# Side-chain swaps in a minibinder for a molybdopterin synthase sulfur carrier subunit

The site on the molybdopterin synthase sulfur carrier subunit from a Thermoproteota archaeon posed a problem of mixed chemistry. Aromatic and aliphatic side chains, which suit nonpolar partners, lay among charged residues and loop backbone groups, which need polar partners once water is displaced. All structures and binding outcomes described here were computed, and none came from an assay.

Target sequence: MPLVKVKLYMSFREIAGSEEISLYLPDGATVADMLEEISKELPELGRRIEKEDYILMKGGRWPKPHEKLSEGDEFALFPPVGGGSPEVL

Starting binder, a helical minibinder of 91 residues: SSAKESLALLKVLLKSLKNMKKEAKIAKKKGDKRYLKDLREILDIFKKAIKNEEEELEEEDDDDEDIEKEMKKIIKEVKKLIKEIEKILNQ

Predicted structure:
Amino acid sequence: MPLVKVKLYMSFREIAGSEEISLYLPDGATVADMLEEISKELPELGRRIEKEDYILMKGGRWPKPHEKLSEGDEFALFPPVGGGSPEVL
Amino acid sequence: SSAKESLALLKVLLKSLKNMKKEAKIAKKKGDKRYLKDLREILDIFKKAIKNEEEELEEEDDDDEDIEKEMKKIIKEVKKLIKEIEKILNQ
Repeated sequence: MPLVKVKLYMSFREIAGSEEISLYLPDGATVADMLEEISKELPELGRRIEKEDYILMKGGRWPKPHEKLSEGDEFALFPPVGGGSPEVL
Repeated sequence: SSAKESLALLKVLLKSLKNMKKEAKIAKKKGDKRYLKDLREILDIFKKAIKNEEEELEEEDDDDEDIEKEMKKIIKEVKKLIKEIEKILNQ
């Protein structure tokens, strides 16, 4: 069961009430499975994920949804800077 | 990742950096240390990302020439924005 860590920035940190979340996932679980688990634990963040109103990084790259998780993987999850929506007023 | 996926990710990065420049100015003016720390850490992630995308572009043989040209244009603009944001954050 790999343990993965997701560091949260800006409003996502506020939604979660934490700077980081840790997830245990089954062997063979993917990045998509990780996002689904985050969505279940944090429904407000899950709504942002469903709308694709987020940026997920693994180091300096965008991980693919089908990429398998490894023990000790670390991700950064944050909104598009400036609140996401391009429309104001 | 495919050239179309990379182009889409570069467009997201460009939009994020344009917004980050505005947010950096506001946060500096307000003295919002927590937000400035977030922006600096996110900027470091984006710096790694642009380096990786540039390396992938140089390695891809069968990219559509129009997509490749647009990607190079965005990478150049992204690099310029990163330098501008660093200047703001370091003041």

The binder's first helix lay against the target's Trp62, Val81 and Gly82. Its second helix ran from the target's Met10 and Arg13, across the strand residues Tyr9, Phe78 and Met57, to the loop containing Gly60. Each candidate carried one or more swaps and was compared with the working design, the best sequence up to that point.

## The first helix and the surface around the target's Met10

The candidate with aspartate in place of Val12, in the binder's first helix, was predicted to gain affinity for the target. Neither side chain made a lasting contact with the target, so the contacts did not explain the gain. This candidate became the working design.

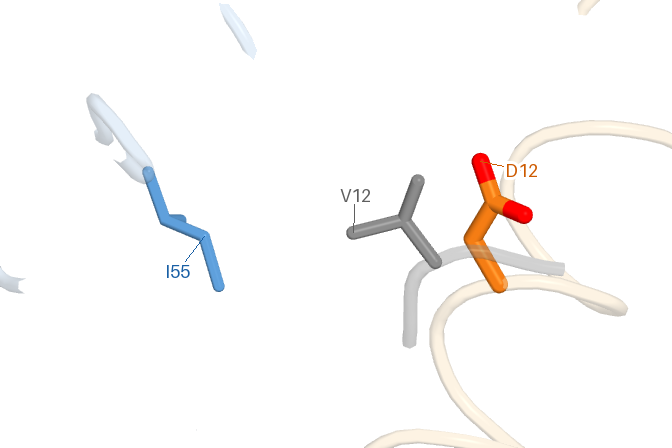
Aspartate in place of Val12 near the target's Ile55, with the old side chain in gray, the new one in orange and target residues in blue. In every panel, a dashed line is a polar contact in that particular model; some don't hold up in repeat predictions, and the text doesn't count them.

Serine in place of Glu23 in the first helix, together with phenylalanine in place of Asp38 in the second, was a large step backward in predicted binding. Glu23 had rested against the target's Val81 and Gly82, whereas serine only grazed Gly82 and Pro86. Asp38 had formed a hydrogen bond to the backbone of the target's Met10 and a salt bridge with Arg13. Phenylalanine stayed against Tyr9 and Met10 and reached Phe78, but could form neither polar bond. The binder's Asn19 also lost its hydrogen bond to the target's Val81 backbone. This candidate alone could not apportion the loss between the swaps.

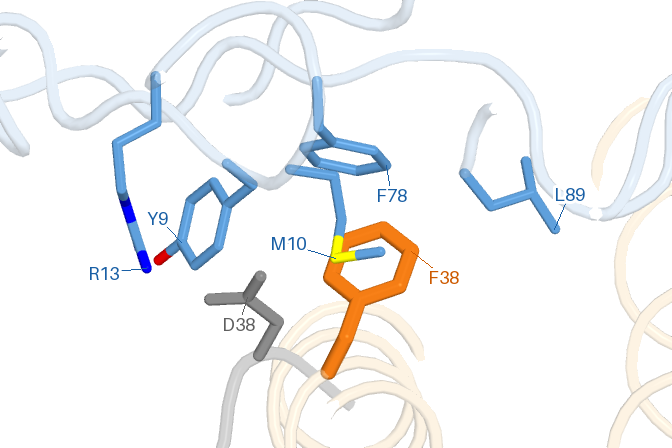
Phenylalanine in place of Asp38, with the target's Tyr9, Met10, Arg13 and Phe78.

Methionine in place of Tyr35 in the second helix, combined with lysine in place of Asp62 in a binder loop, had a neutral computed effect on binding. Methionine took over the tyrosine's nonpolar contact with the target's Met10, and position 62 engaged the target with neither charge. The working design was retained.

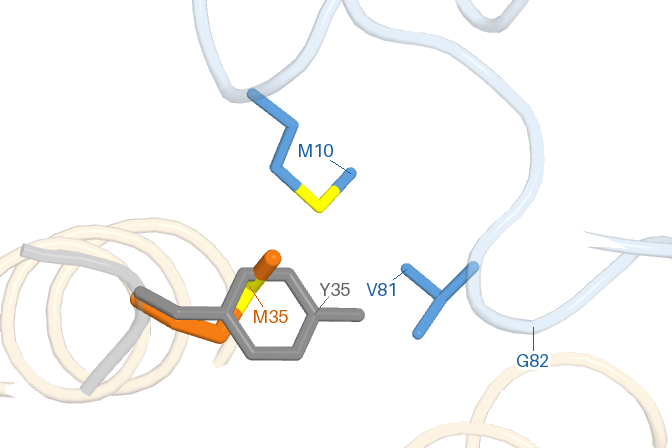
Methionine in place of Tyr35, with the target's Met10, Val81 and Gly82.

With glutamine in place of Glu65 and glutamate in place of Lys87, the binder was expected to keep about the same affinity. Both positions lay in the third helix, clear of the target before and after the swaps. Neither swap was kept.

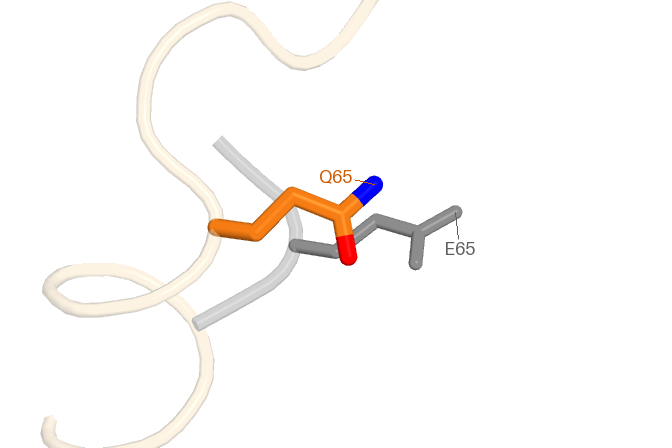
Glutamine in place of Glu65, with no target residue close enough to be drawn.

On its own, methionine in place of Tyr35 was neither a gain nor a loss in predicted binding. Contact with the target's Met10 again persisted, suggesting that a flexible nonpolar chain could serve as well as the aromatic ring. A salt bridge also appeared between the binder's Glu56 and the target's Arg61, without evident benefit. Tyr35 stayed.

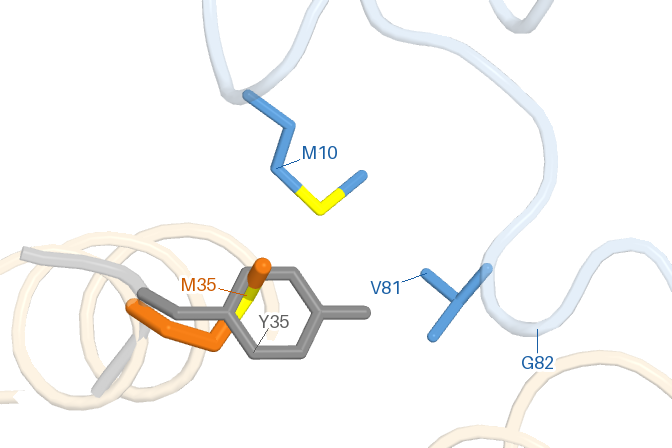
Methionine in place of Tyr35 beside the target's Met10, Val81 and Gly82.

## The margins of the interface

Leucine in place of Lys48, in the second helix, was modelled as neutral for binding. Lysine had only brushed the target's Gly60, while leucine settled against both Gly59 and Gly60. Glycines offer little nonpolar surface to bury, which may be why the closer fit brought no advantage. The swap was not adopted.

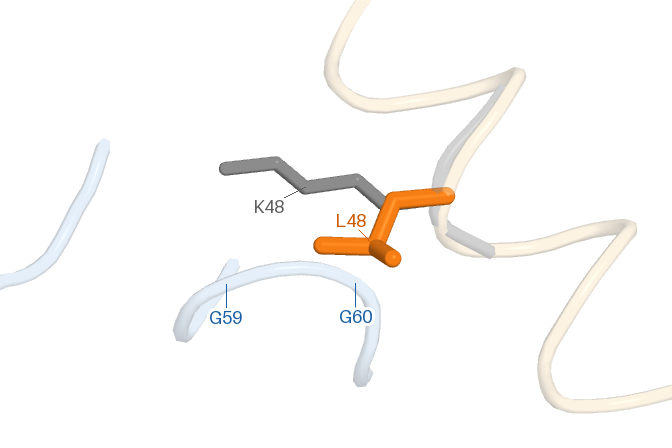
Leucine in place of Lys48, with the target's Gly59 and Gly60.

The candidate with aspartate in place of Leu9, in the first helix, was predicted to match the affinity of the working design, and did not replace it. Both side chains lay against the target's Trp62. Leucine is ordinarily the better partner for an indole ring, so the tolerance of a charge suggested a peripheral, partly solvated contact.

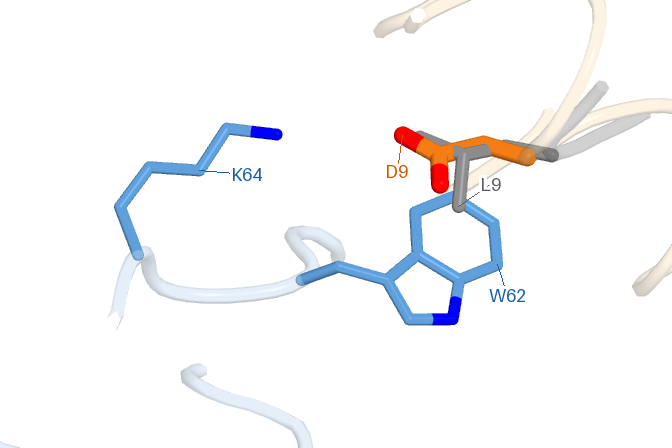
Aspartate in place of Leu9, with the target's Trp62 and Lys64.

In terms of computed binding, aspartate in place of Arg34 in the second helix was neither better nor worse. Arginine had lain against the target's Arg13, bringing two positive charges together. The shorter aspartate removed that pairing but made no persistent contact of its own. Relief of repulsion may have offset the lost contact, or both may have mattered little. Arg34 was retained.

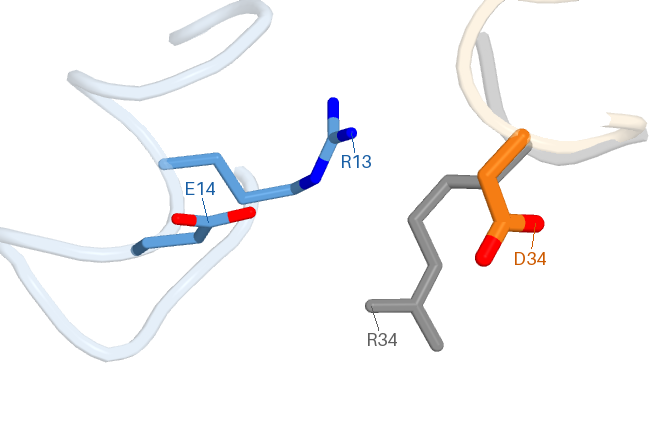
Aspartate in place of Arg34, with the target's Arg13 and Glu14.

## The inner face of the second helix

Glutamate in place of Ala49 was predicted to be unfavorable for binding. Alanine had fitted against the target's Gly60 and Trp62. Glutamate touched Met57 and Gly60 and formed a hydrogen bond to Trp62. That bond probably did not repay the cost of placing a larger, charged group in a confined and largely nonpolar spot, and alanine was kept.

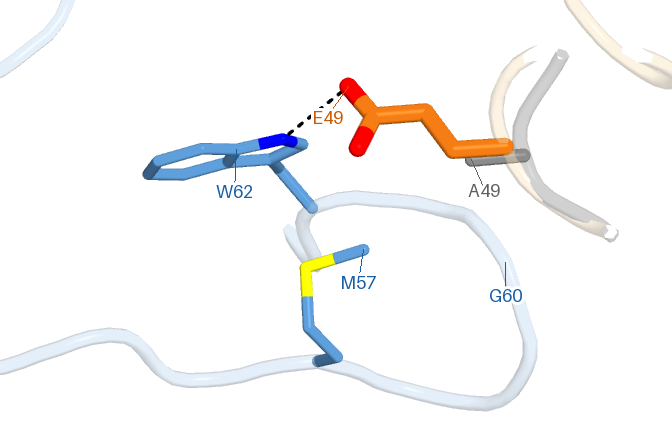
Glutamate in place of Ala49, with the target's Met57, Gly60 and Trp62.

The candidate with methionine in place of Phe46 was expected to lose affinity and was set aside. Phenylalanine had met the target's Phe78 in an aromatic pairing, whereas methionine held no consistent contact with the target. A new contact between the binder's Leu39 and the target's Met10 evidently did not compensate.

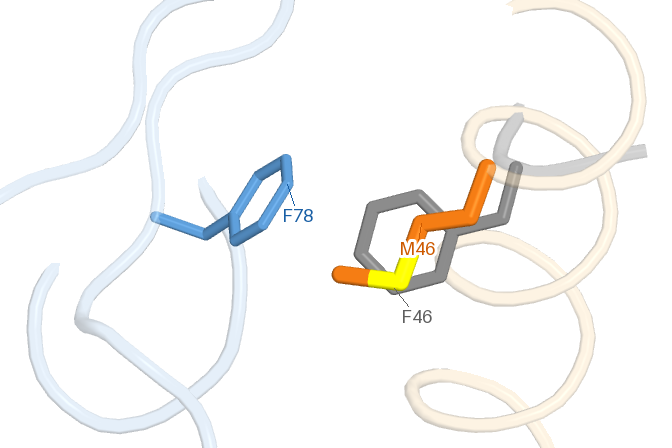
Methionine in place of Phe46, with the target's Phe78.

Leucine in place of Ile42, together with valine in place of Ile45, was a step backward in modelled binding. The target partners were unchanged: Tyr9, Met10 and Phe78 for position 42, and Met57 for position 45. In the binder's first helix, Asn19 gained contact with the target's Val81, while Glu23 lost contact with Val81 and Gly82. Altered branching or reduced volume may have loosened the fit, but neither swap was tested alone. Both isoleucines stayed.

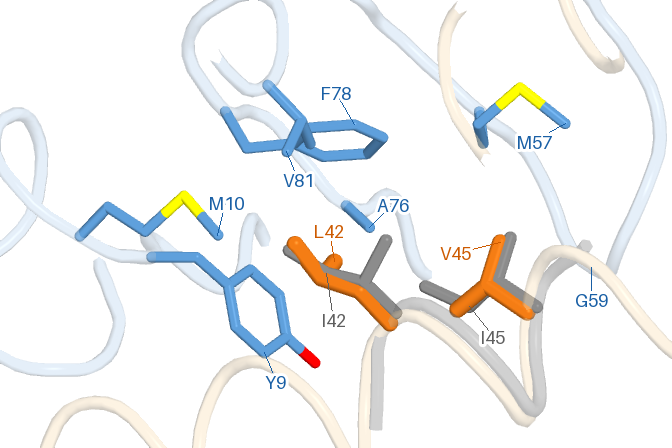
Leucine in place of Ile42 and valine in place of Ile45, with the target's Tyr9, Met10, Met57 and Phe78.

As a single swap, phenylalanine in place of Asp38 was predicted to be strongly unfavorable. The ring lay against the target's Tyr9, Met10 and Val81, but the hydrogen bond to the Met10 backbone and the salt bridge with Arg13 were gone. Nearby, the binder's Glu41 lost its hydrogen bond to the target's Tyr9, and the binder's Ile42 lost contact with Met10. The bulky ring appeared both to remove a polar anchor and to disturb its neighbors. The swap, which was discarded, thus sufficed for a large predicted loss without serine at position 23.

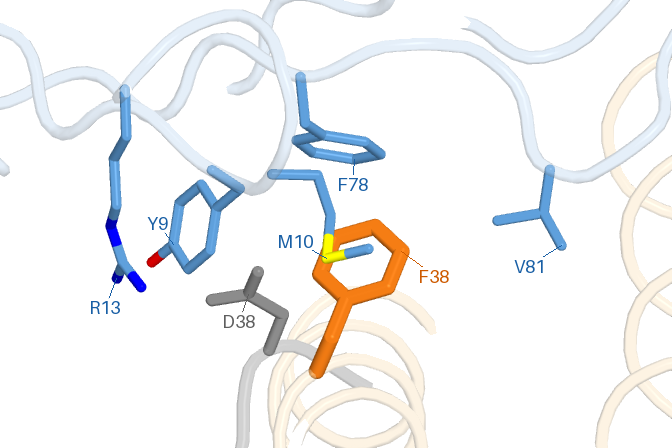
Phenylalanine in place of Asp38, with the target's Tyr9, Met10, Arg13, Phe78 and Val81.

## The target's Val81 loop and the adjoining surface

The candidate with valine in place of Lys15 and glutamine in place of Ser16, both in the first helix, was predicted to gain affinity. Position 15 had no regular target partner in either form. Serine had only skimmed the target's Ile55 and Val81, but the longer glutamine lay against Ile55 and Pro80 and formed a hydrogen bond to the Val81 backbone. The binder's Asn19 also gained contact with Val81. Glutamine was the likelier source of the gain, although no candidate separated the swaps. Both entered the working design.

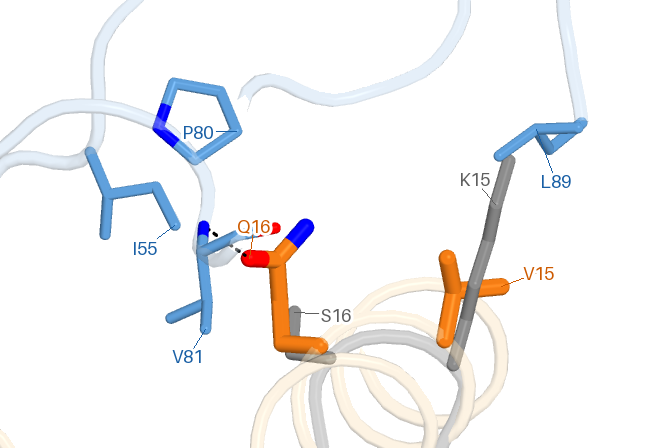
Glutamine in place of Ser16 and valine in place of Lys15, with the target's Ile55, Pro80 and Val81.

Glutamine in place of Arg34, in the second helix, left predicted binding about level with the new working design. Arginine here lay against the target's like-charged Arg13 and formed a salt bridge with Glu19. Glutamine kept the Arg13 contact but gave up both the repulsion and the attraction, which may have balanced. The swap was not carried forward.

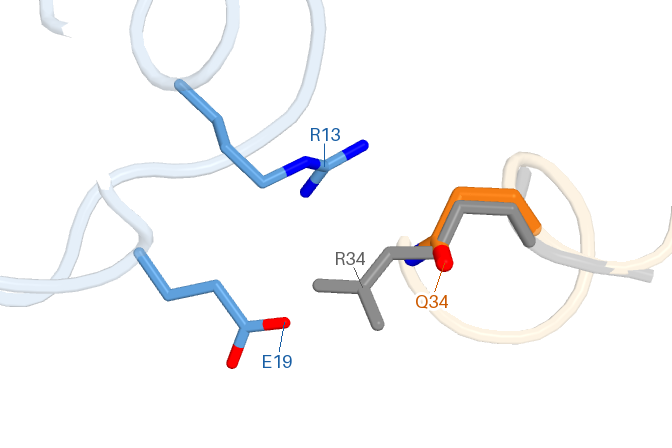
Glutamine in place of Arg34, with the target's Arg13 and Glu19.

Isoleucine in place of Phe46, in the second helix, had an unfavorable computed effect on binding. Like methionine, it failed to maintain contact with the target's Phe78, and the binder's Leu39 again met the target's Met10. The binder's Arg34 also switched its salt bridge from the target's Glu19 to Glu14. The two results at position 46 suggested that nonpolar character was insufficient without the ring's reach and shape, so Phe46 remained.

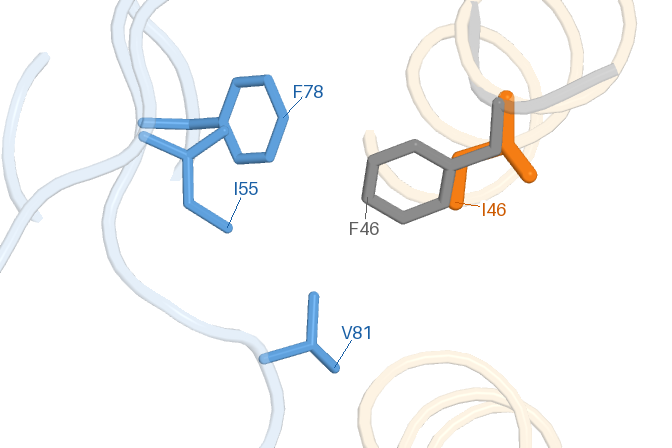
Isoleucine in place of Phe46, with the target's Ile55, Phe78 and Val81.

With lysine in place of Arg40, the binder was expected to hold its affinity. This second-helix swap preserved the positive charge, and neither residue engaged the target. The working design was unchanged.

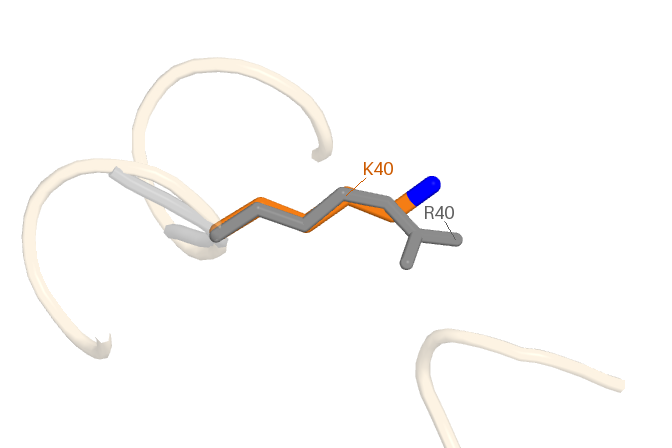
Lysine in place of Arg40, with no target residue near enough to be drawn.

Glutamine in place of Arg34, paired with lysine in place of Asp62, was neither an advance nor a setback in predicted binding. Glutamine again touched the target's Arg13 without the salt bridge to Glu19, and the binder's loop position 62 stayed out of contact. Neither swap was retained.

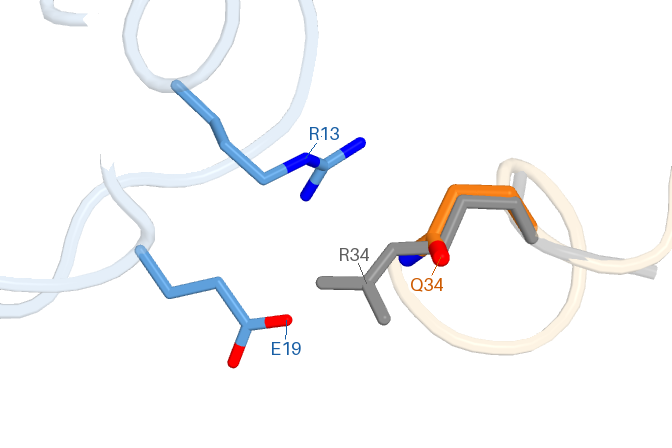
Glutamine in place of Arg34, shown with the target's Arg13 and Glu19.

## The assembled interface

The best design overall carried aspartate in place of Val12, valine in place of Lys15 and glutamine in place of Ser16. It was predicted to bind better than the starting binder, and its interface was modelled with confidence.

Final sequence: SSAKESLALLKDLLVQLKNMKKEAKIAKKKGDKRYLKDLREILDIFKKAIKNEEEELEEEDDDDEDIEKEMKKIIKEVKKLIKEIEKILNQ

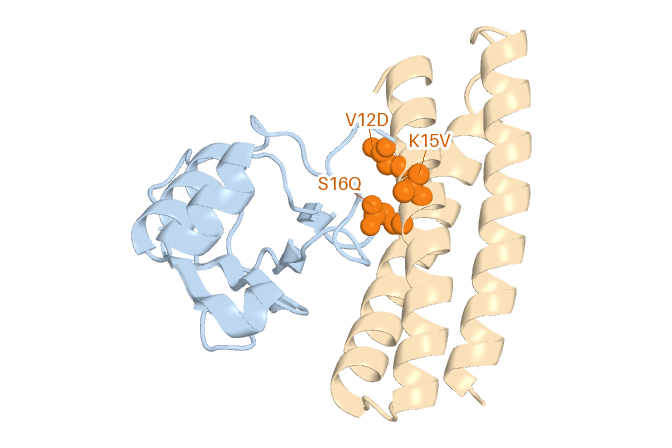
The whole final complex, with the target in pale blue, the binder in pale orange and the side chains that differ from the start as orange spheres.

The predictions favored a binder with a closely fitted nonpolar center and polar contacts to the target's backbone. On the second helix, they favored a small acidic residue at position 38 for the target's Met10 backbone and Arg13, an aromatic ring at 46 for Phe78, and a small nonpolar residue at 49 beside Gly60 and Trp62. Isoleucines at 42 and 45 were preferred as a pair over the nonpolar patch formed by the target's Tyr9, Met10, Phe78 and Met57.

On the first helix, the favored design reached the target's Val81 backbone with glutamine at 16, introduced together with valine at 15. It also carried aspartate at 12, whose predicted benefit remained unexplained. The binder's Asn19, Glu41 and Asn52 supplied further hydrogen bonds but were never varied, and positions 9, 34, 35 and 48 tolerated the alternatives tried. The predictions argued against an aliphatic replacement for the ring at 46, a larger charged residue at 49 and, most strongly, a bulky nonpolar ring in place of the carboxylate at 38.